Mutating a minibinder against a thioredoxin domain-containing protein

The target, a thioredoxin domain-containing protein from sulfur-oxidizing symbionts: MQTENNLPELDQYNFHHRISEMSGHTVVFFTSPDCGACRAARFALASLREKNGLRVYEVDAVMNPALTNEFGFFHLPSLYLYIDGDYHAQIQSEANPDSLAHAIETLTAMPAEEEP

The starting design, a 94-residue helical minibinder: MSREERRELRRELYRLLMKLLDHAEAQGDRELARFVKDLIIAASRKDYERVYRAIVAKLDRGHLDPEARELLEEILAVVEEKLRDQEERRRAAQ

The two are predicted to dock like this:
């Protein structure tokens, strides 16, 4: 099946170390192979990655149950913002580039949420 | 412990765990690599008691090369600090 924009991946073994070394804004995108709604989010995030230099990683929620349990989400896609390696917030936005960019900007101006 | 200190301690924990995993893989030590992966999973669940017990048992039983032993001892020290913080926060909550 097609995956027109392959975002780089993290897994439950390297996630916390890799993310802690990333400067700037990073979006973590939980997805699965059978997630119909994830396609729009993936395209929007890929657009922001290309156009704005946003660092984006995806995590397969089915193959990485330890992370799925850690974050505690019940629906896919689930998106999270990290700033300079630190958890910042869950992103709740319509899956288009403008809405996501606005949500990220808004969250950036707010205090960090507590880690899951 | 402050929020910043907890965050830094967690970063140090995962740095050490990944360093040990990389070491195990470089040595072709599949048993140690699996052991470290299990530690990473337990740490992600914040089950630091499990991590502590597993490391103590490994150090007690293991024929570990010196680098692996040193890294496990460093990880254990961080985990001990995590356990103390968890206990303090539990008592403060009620």
């Amino acid at each position: 099946m097609q995956t027109e924009n392959n975002l780089p991946e993290l897994d439950q073994y390297n996630f916390h170390h890799r993310i802690s070394e990333m400067s700037g804004h990073t979006v973590v995108f939980f997805t699965s192979p059978d997630c119909g709604a994830c396609r729009a989010a993936r395209f929007a995030l890929a657009s922001l990655r290309e156009k704005n230099g946003l660092r984006v990683y995806e995590v397969d929620a089915v193959m990485n149950p330890a992370l799925t349990n850690e974050f505690g989400f019940f629906h896919l896609p689930s998106l999270y913002l990290y700033i300079d390696g630190d958890y910042h917030a869950q992103i709740q936005s319509e899956a288009n580039p403008d809405s996501l960019a606005h949500a990220i900007e808004t969250l950036t101006a707010m205090p960090a949420e507590e880690e899951p | 412990m402050s929020r910043e200190e907890r965050r830094e301690l967690r970063r140090e924990l995962y740095r050490l765990l990944m360093k040990l995993l990389d070491h195990a893989e470089a040595q072709g030590d599949r048993e140690l690599a699996r052991f470290v992966k299990d530690l990473i999973i337990a740490a992600s669940r914040k089950d630091y008691e499990r991590v502590y017990r597993a490391i103590v048992a490994k150090l007690d039983r293991g024929h570990l090369d010196p680098e692996a032993r040193e890294l496990l001892e460093e990880i254990l020290a961080v985990v001990e600090e995590k356990l103390r913080d968890q206990e303090e926060r539990r008592r403060a909550a009620q």

The site on the target comprised H16, H17, S20, A66, N69 and E70 in helices, D86 on a strand, and the loop residues Q12, Y13, D84 and G85, along with the C-terminal E114, E115 and P116. The binder faced it mainly with its first two helices. All structures and binding changes here were computed, and none was checked by experiment. Each step mutated the incumbent, the best design up to that point.

The first step made K46→R in a binder loop, where the lysine hydrogen-bonded to the backbone of target P116, and K82→L in helix 4, away from the interface. When the pair was modeled, the complex was essentially unaffected. R46 formed a salt bridge with target E115, but binder R10 lost its links to target H16 and E70, perhaps cancelling the gain. Neither mutation was kept.

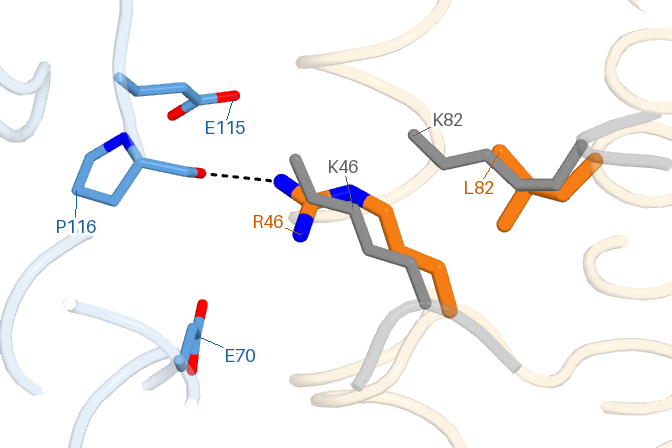
K46→R and K82→L with target E70, E115 and P116; old side chains are gray, new ones orange and target residues blue. Only one of the repeated predictions is pictured each time, with dashes for its possible hydrogen bonds; the text follows the consensus of the predictions, so the two can differ.

Next came Y14→S and R15→L in helix 1, where the tyrosine lay against target H16 and H17 and the arginine against H17. Predicted binding fell sharply. S14 reached only H16 and L15 merely grazed H17, so the shorter side chains probably left the histidines poorly covered.

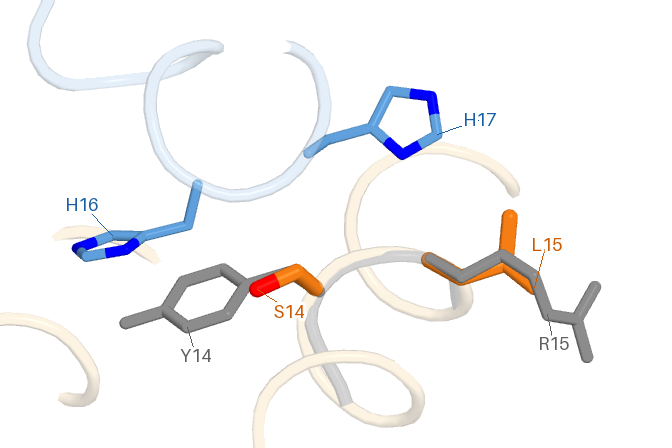
Y14→S and R15→L with target H16 and H17.

The third step combined K46→R with M18→S, replacing a helix 1 methionine that touched target N14 and H17. This variant was predicted to perform better and became the incumbent. S18 still met H17, R46 held both E115 and the P116 backbone, and binder R3 traded a backbone hydrogen bond for a salt bridge with target E114. Better charge pairing with the acidic tail may have helped, though neither mutation was tested alone.

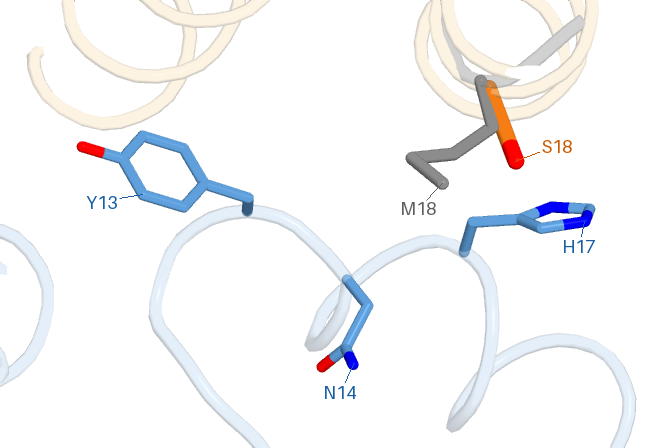
M18→S with target Y13, N14 and H17.

I41→S then altered a helix 2 residue nestled among target Q12, Y13 and A66, while R46→E replaced the arginine holding the tail. Modeled engagement faded badly. S41 only brushed Q12 and Y13, and E46 made no lasting contact. The likely costs were lost nonpolar burial and an acid placed near an acidic tail.

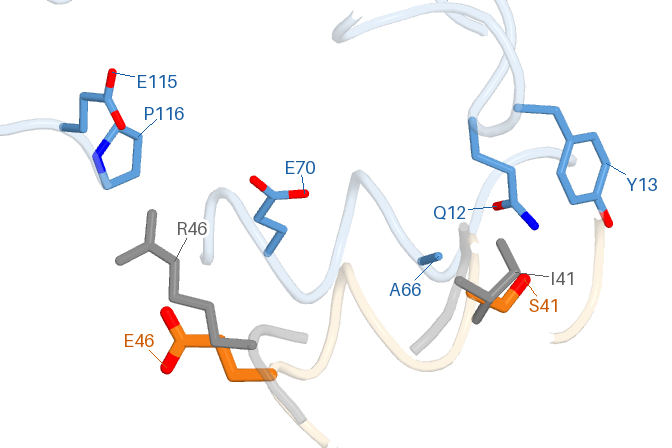
I41→S and R46→E with target Q12, Y13, A66, E70, E115 and P116.

The fifth step made R10→M and K37→M, where the arginine bridged target E70 and E115 and the lysine rested on target Y13. The change seemed to hurt predicted binding. M37 still lay on Y13, but M10 held nothing steadily, making the missing salt bridges the likelier cause.

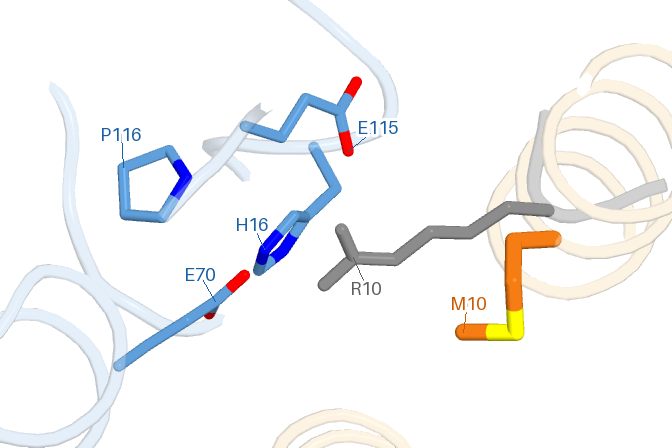
R10→M with target H16, E70, E115 and P116.

R11→Y and I40→M followed. R11 touched target S20, hydrogen-bonded to the D84 and G85 backbone and paired with D86, while I40 leaned on target Y13. The modeled complex was strongly destabilized. The binder could not be placed reliably, so there were no contacts to interpret, although losing the charge facing D86 was a plausible contributor.

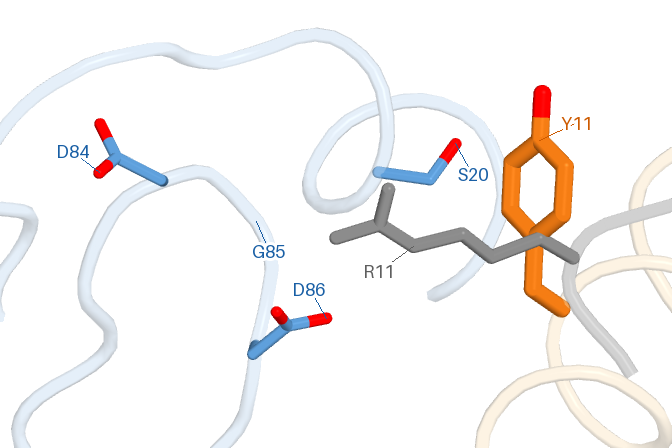
R11→Y with target S20, D84, G85 and D86.

The seventh step paired R15→Y, at the contact with target H17, with R46→E, at the contact with the tail. Predicted binding was reduced. Y15 stayed against H17, whereas E46 again let go of E115 and P116, which suggested that the charge reversal was responsible.

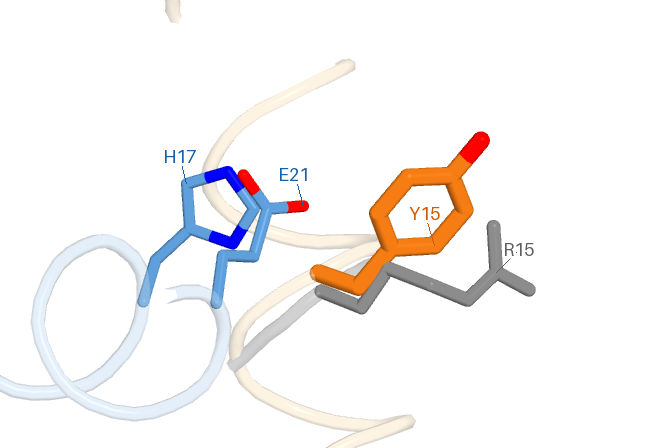
R15→Y with target H17 and E21.

I40→V and I41→N then changed both isoleucines lying on target Y13. The variant performed worse than the incumbent in the prediction. V40 kept Y13, while N41 left it, hydrogen-bonding to target Q12 and still touching A66. Binder S44 also gained a hydrogen bond to target E70, but the polar additions apparently could not repay the lost hydrophobic contact.

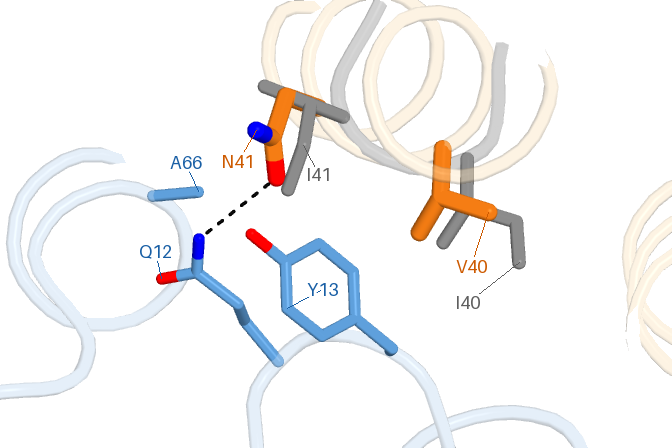
I40→V and I41→N with target Q12, Y13 and A66.

The ninth step made R11→K, at the arginine facing target S20 and the D84 to D86 stretch, and R45→Q, at a helix 2 residue with no stable partner. Predicted engagement intensified, and this became the incumbent. K11 gave up the backbone hydrogen bonds but retained S20 and the D86 salt bridge. Q45 hydrogen-bonded to target N69 and the A66 backbone, which a neutral amide suits well. That new attachment may explain the gain, though the two mutations were not separated.

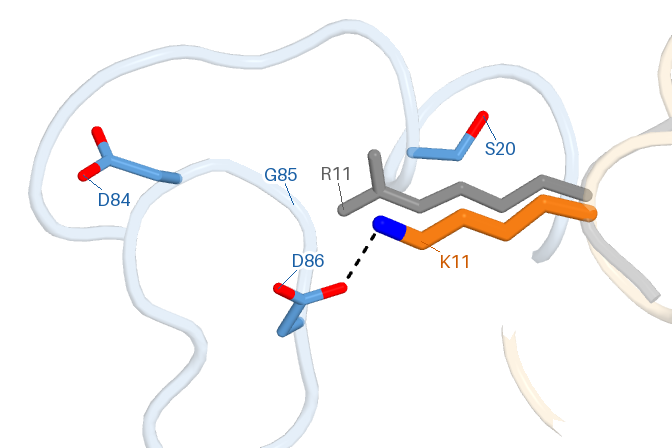
R11→K with target S20, D84, G85 and D86.

K11→N and I41→Y next replaced the partner of target D86 and the isoleucine among target Q12, Y13 and A66. The change appeared very damaging to modeled binding. N11 kept only S20, Y41 lost Y13, and binder R10 parted from target E70. Asparagine could not supply the charge, and tyrosine was probably too bulky for its niche.

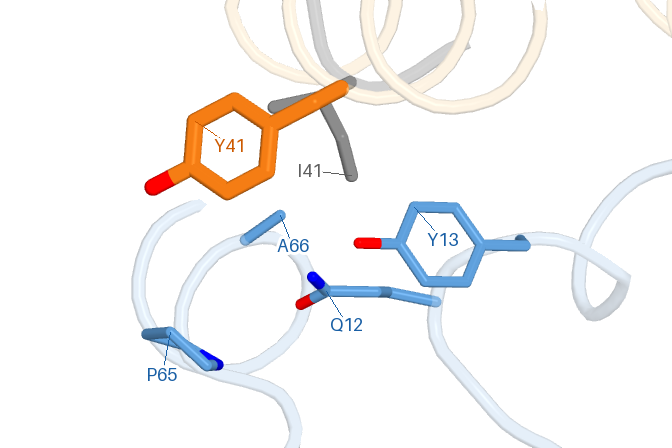
I41→Y with target Q12, Y13, P65 and A66.

The eleventh step tried R10→K, between target E70 and E115, and Y14→F, against target H16 and H17. The modeled complex was about as stable as before, so the incumbent stayed. K10 lost E70 but kept E115 and touched H16, and F14 covered both histidines. A positive charge and an aromatic ring seemed sufficient, with the hydroxyl dispensable.

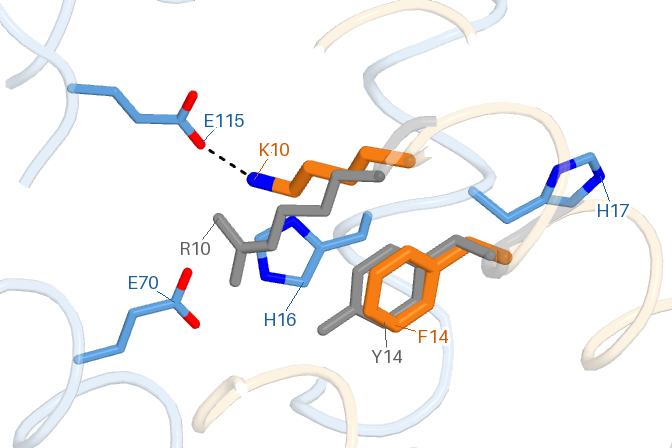
R10→K and Y14→F with target H16, H17, E70 and E115.

R10→Q and R15→F then changed the arginines facing the target's glutamates and H17, respectively. The predicted effect was weaker binding. F15 remained on H17, but Q10 only skimmed target H16, and binder Q45 lost its hydrogen bonds. Neutralizing position 10 again looked like the main cost.

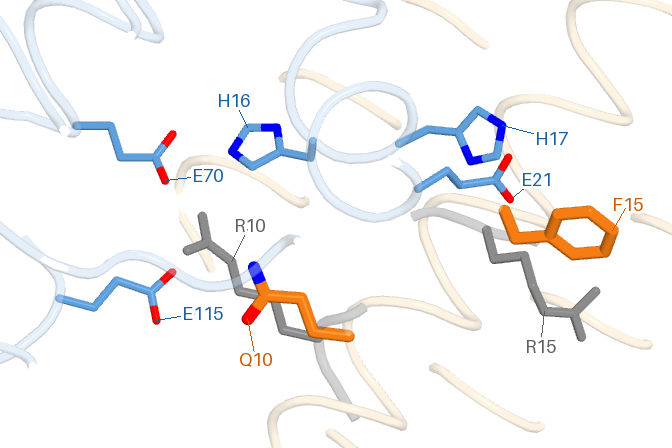
R10→Q and R15→F with target H16, H17, E21, E70 and E115.

The thirteenth step made K11→R, at the contact with target S20 and D86, and E49→R, at a helix 3 position without a target partner. The variant was computed to do worse than the incumbent. R11 regained the target's D84 and G85 backbone and kept its other contacts, while R49 engaged nothing. The contacts did not explain the decline.

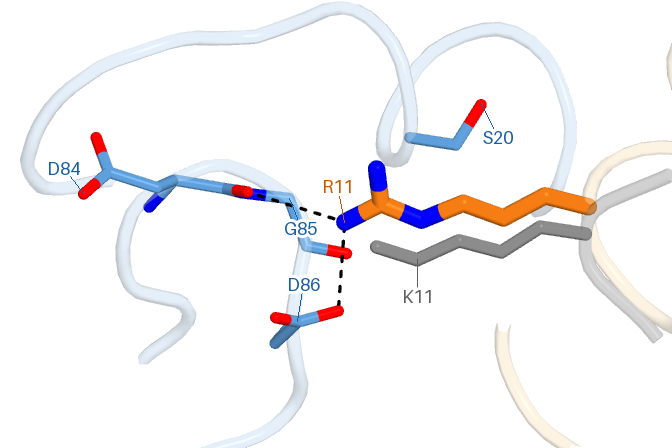
K11→R with target S20, D84, G85 and D86.

R10→F and I41→L followed, at the bridge to target E70 and E115 and the contact with target Q12, Y13 and A66. Predicted engagement dropped steeply. F10 touched only target H16, L41 missed A66, and binder Q45 lost target N69, although binder R46 picked up E70. Besides the lost charge, leucine's different branching may have fitted poorly.

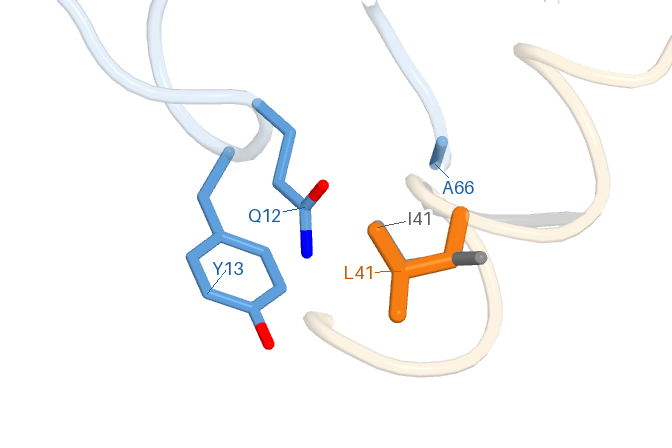
I41→L with target Q12, Y13 and A66.

The fifteenth step made R7→Y and R10→L, removing the helix 1 arginines paired with target D86 and with E70 and E115. This seemed to hurt in the model. Y7 lay against D86 and E115 and hydrogen-bonded to the target's Y87 backbone, while L10 found no partner. Binder R3 and R46 took over E115 and E70, but evidently did not make up for the original salt bridges.

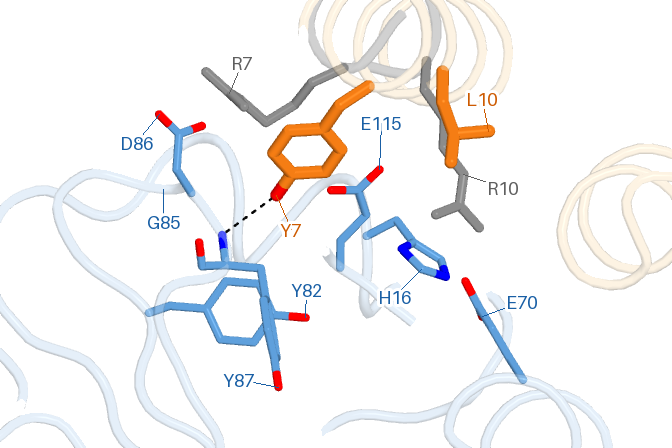
R7→Y and R10→L with target H16, E70, D86, Y87 and E115.

K11→R, at the partner of target D86, was then combined with S44→Y, at a helix 2 serine that only grazed target A66 and E70. The modeled complex was destabilized. Y44 made extensive contact with target Q12, H16, A66, L67 and E70, but the binder shifted, R11 turned to target E115, and binder R10 lost it. The large ring probably displaced an arrangement worth more than its own contacts.

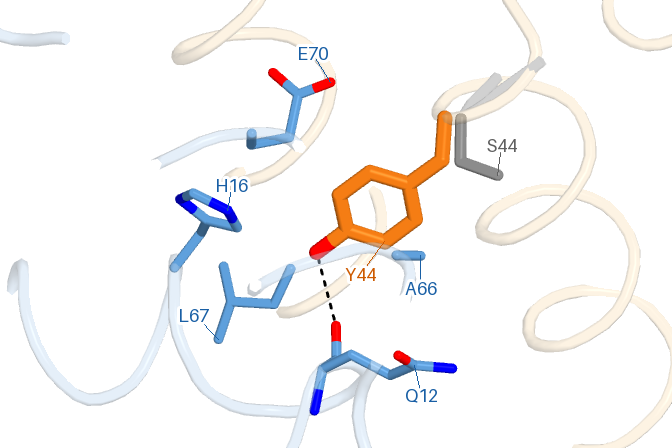
S44→Y with target Q12, H16, A66, L67 and E70, the old binder laid onto the new pose.

The seventeenth step made K37→L and I41→P, both at residues resting on target Y13. Predicted binding declined. Both new side chains still touched Y13, but P41 lost target Q12 and A66, and proline may also have strained helix 2. New hydrogen bonds elsewhere did not compensate.

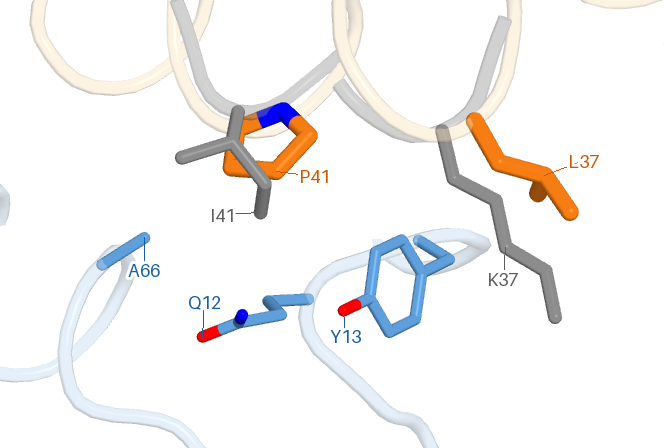
K37→L and I41→P with target Q12, Y13 and A66.

The best design was therefore the one from step nine, carrying R11→K, M18→S, R45→Q and K46→R. It had a confidently modeled interface and was predicted to bind far better than the start.

Its sequence: MSREERRELRKELYRLLSKLLDHAEAQGDRELARFVKDLIIAASQRDYERVYRAIVAKLDRGHLDPEARELLEEILAVVEEKLRDQEERRRAAQ

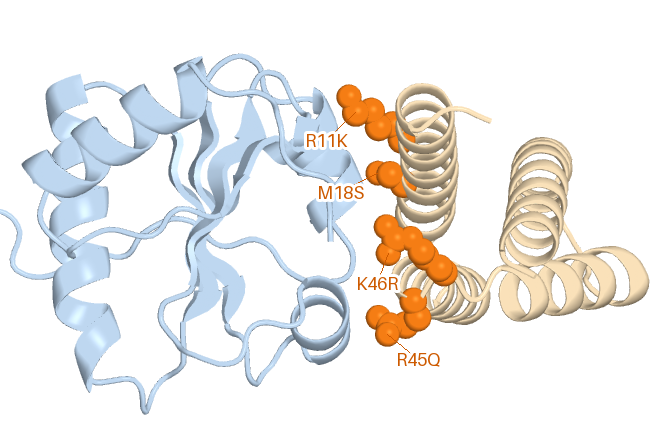
The final complex, with the target pale blue, the binder pale orange and side chains that differ from the start as orange spheres.

Since mutations came in pairs, the lessons for single positions are inferences. The predictions favored positive side chains toward the target's acids: binder R3 at E114, R7 and K11 at D86, and arginine or lysine at 10 near E70 and E115. They also favored R46 beside the tail, although in the final model it retained only its P116 hydrogen bond. Binder E8 remained close to target D86, an untested like-charge pairing.

Over target H16 and H17, the models preferred an aromatic ring at binder position 14, with R15 and a small S18 alongside. Around target Y13 they favored K37, I40 and especially I41, since every variant replacing that isoleucine fared worse. Q45 supplied a neutral hydrogen-bonding partner for target A66 and N69. The predictions argued against uncharged residues at 10 or 11, an acid at 46, a small residue at 14 and a bulky ring at 44.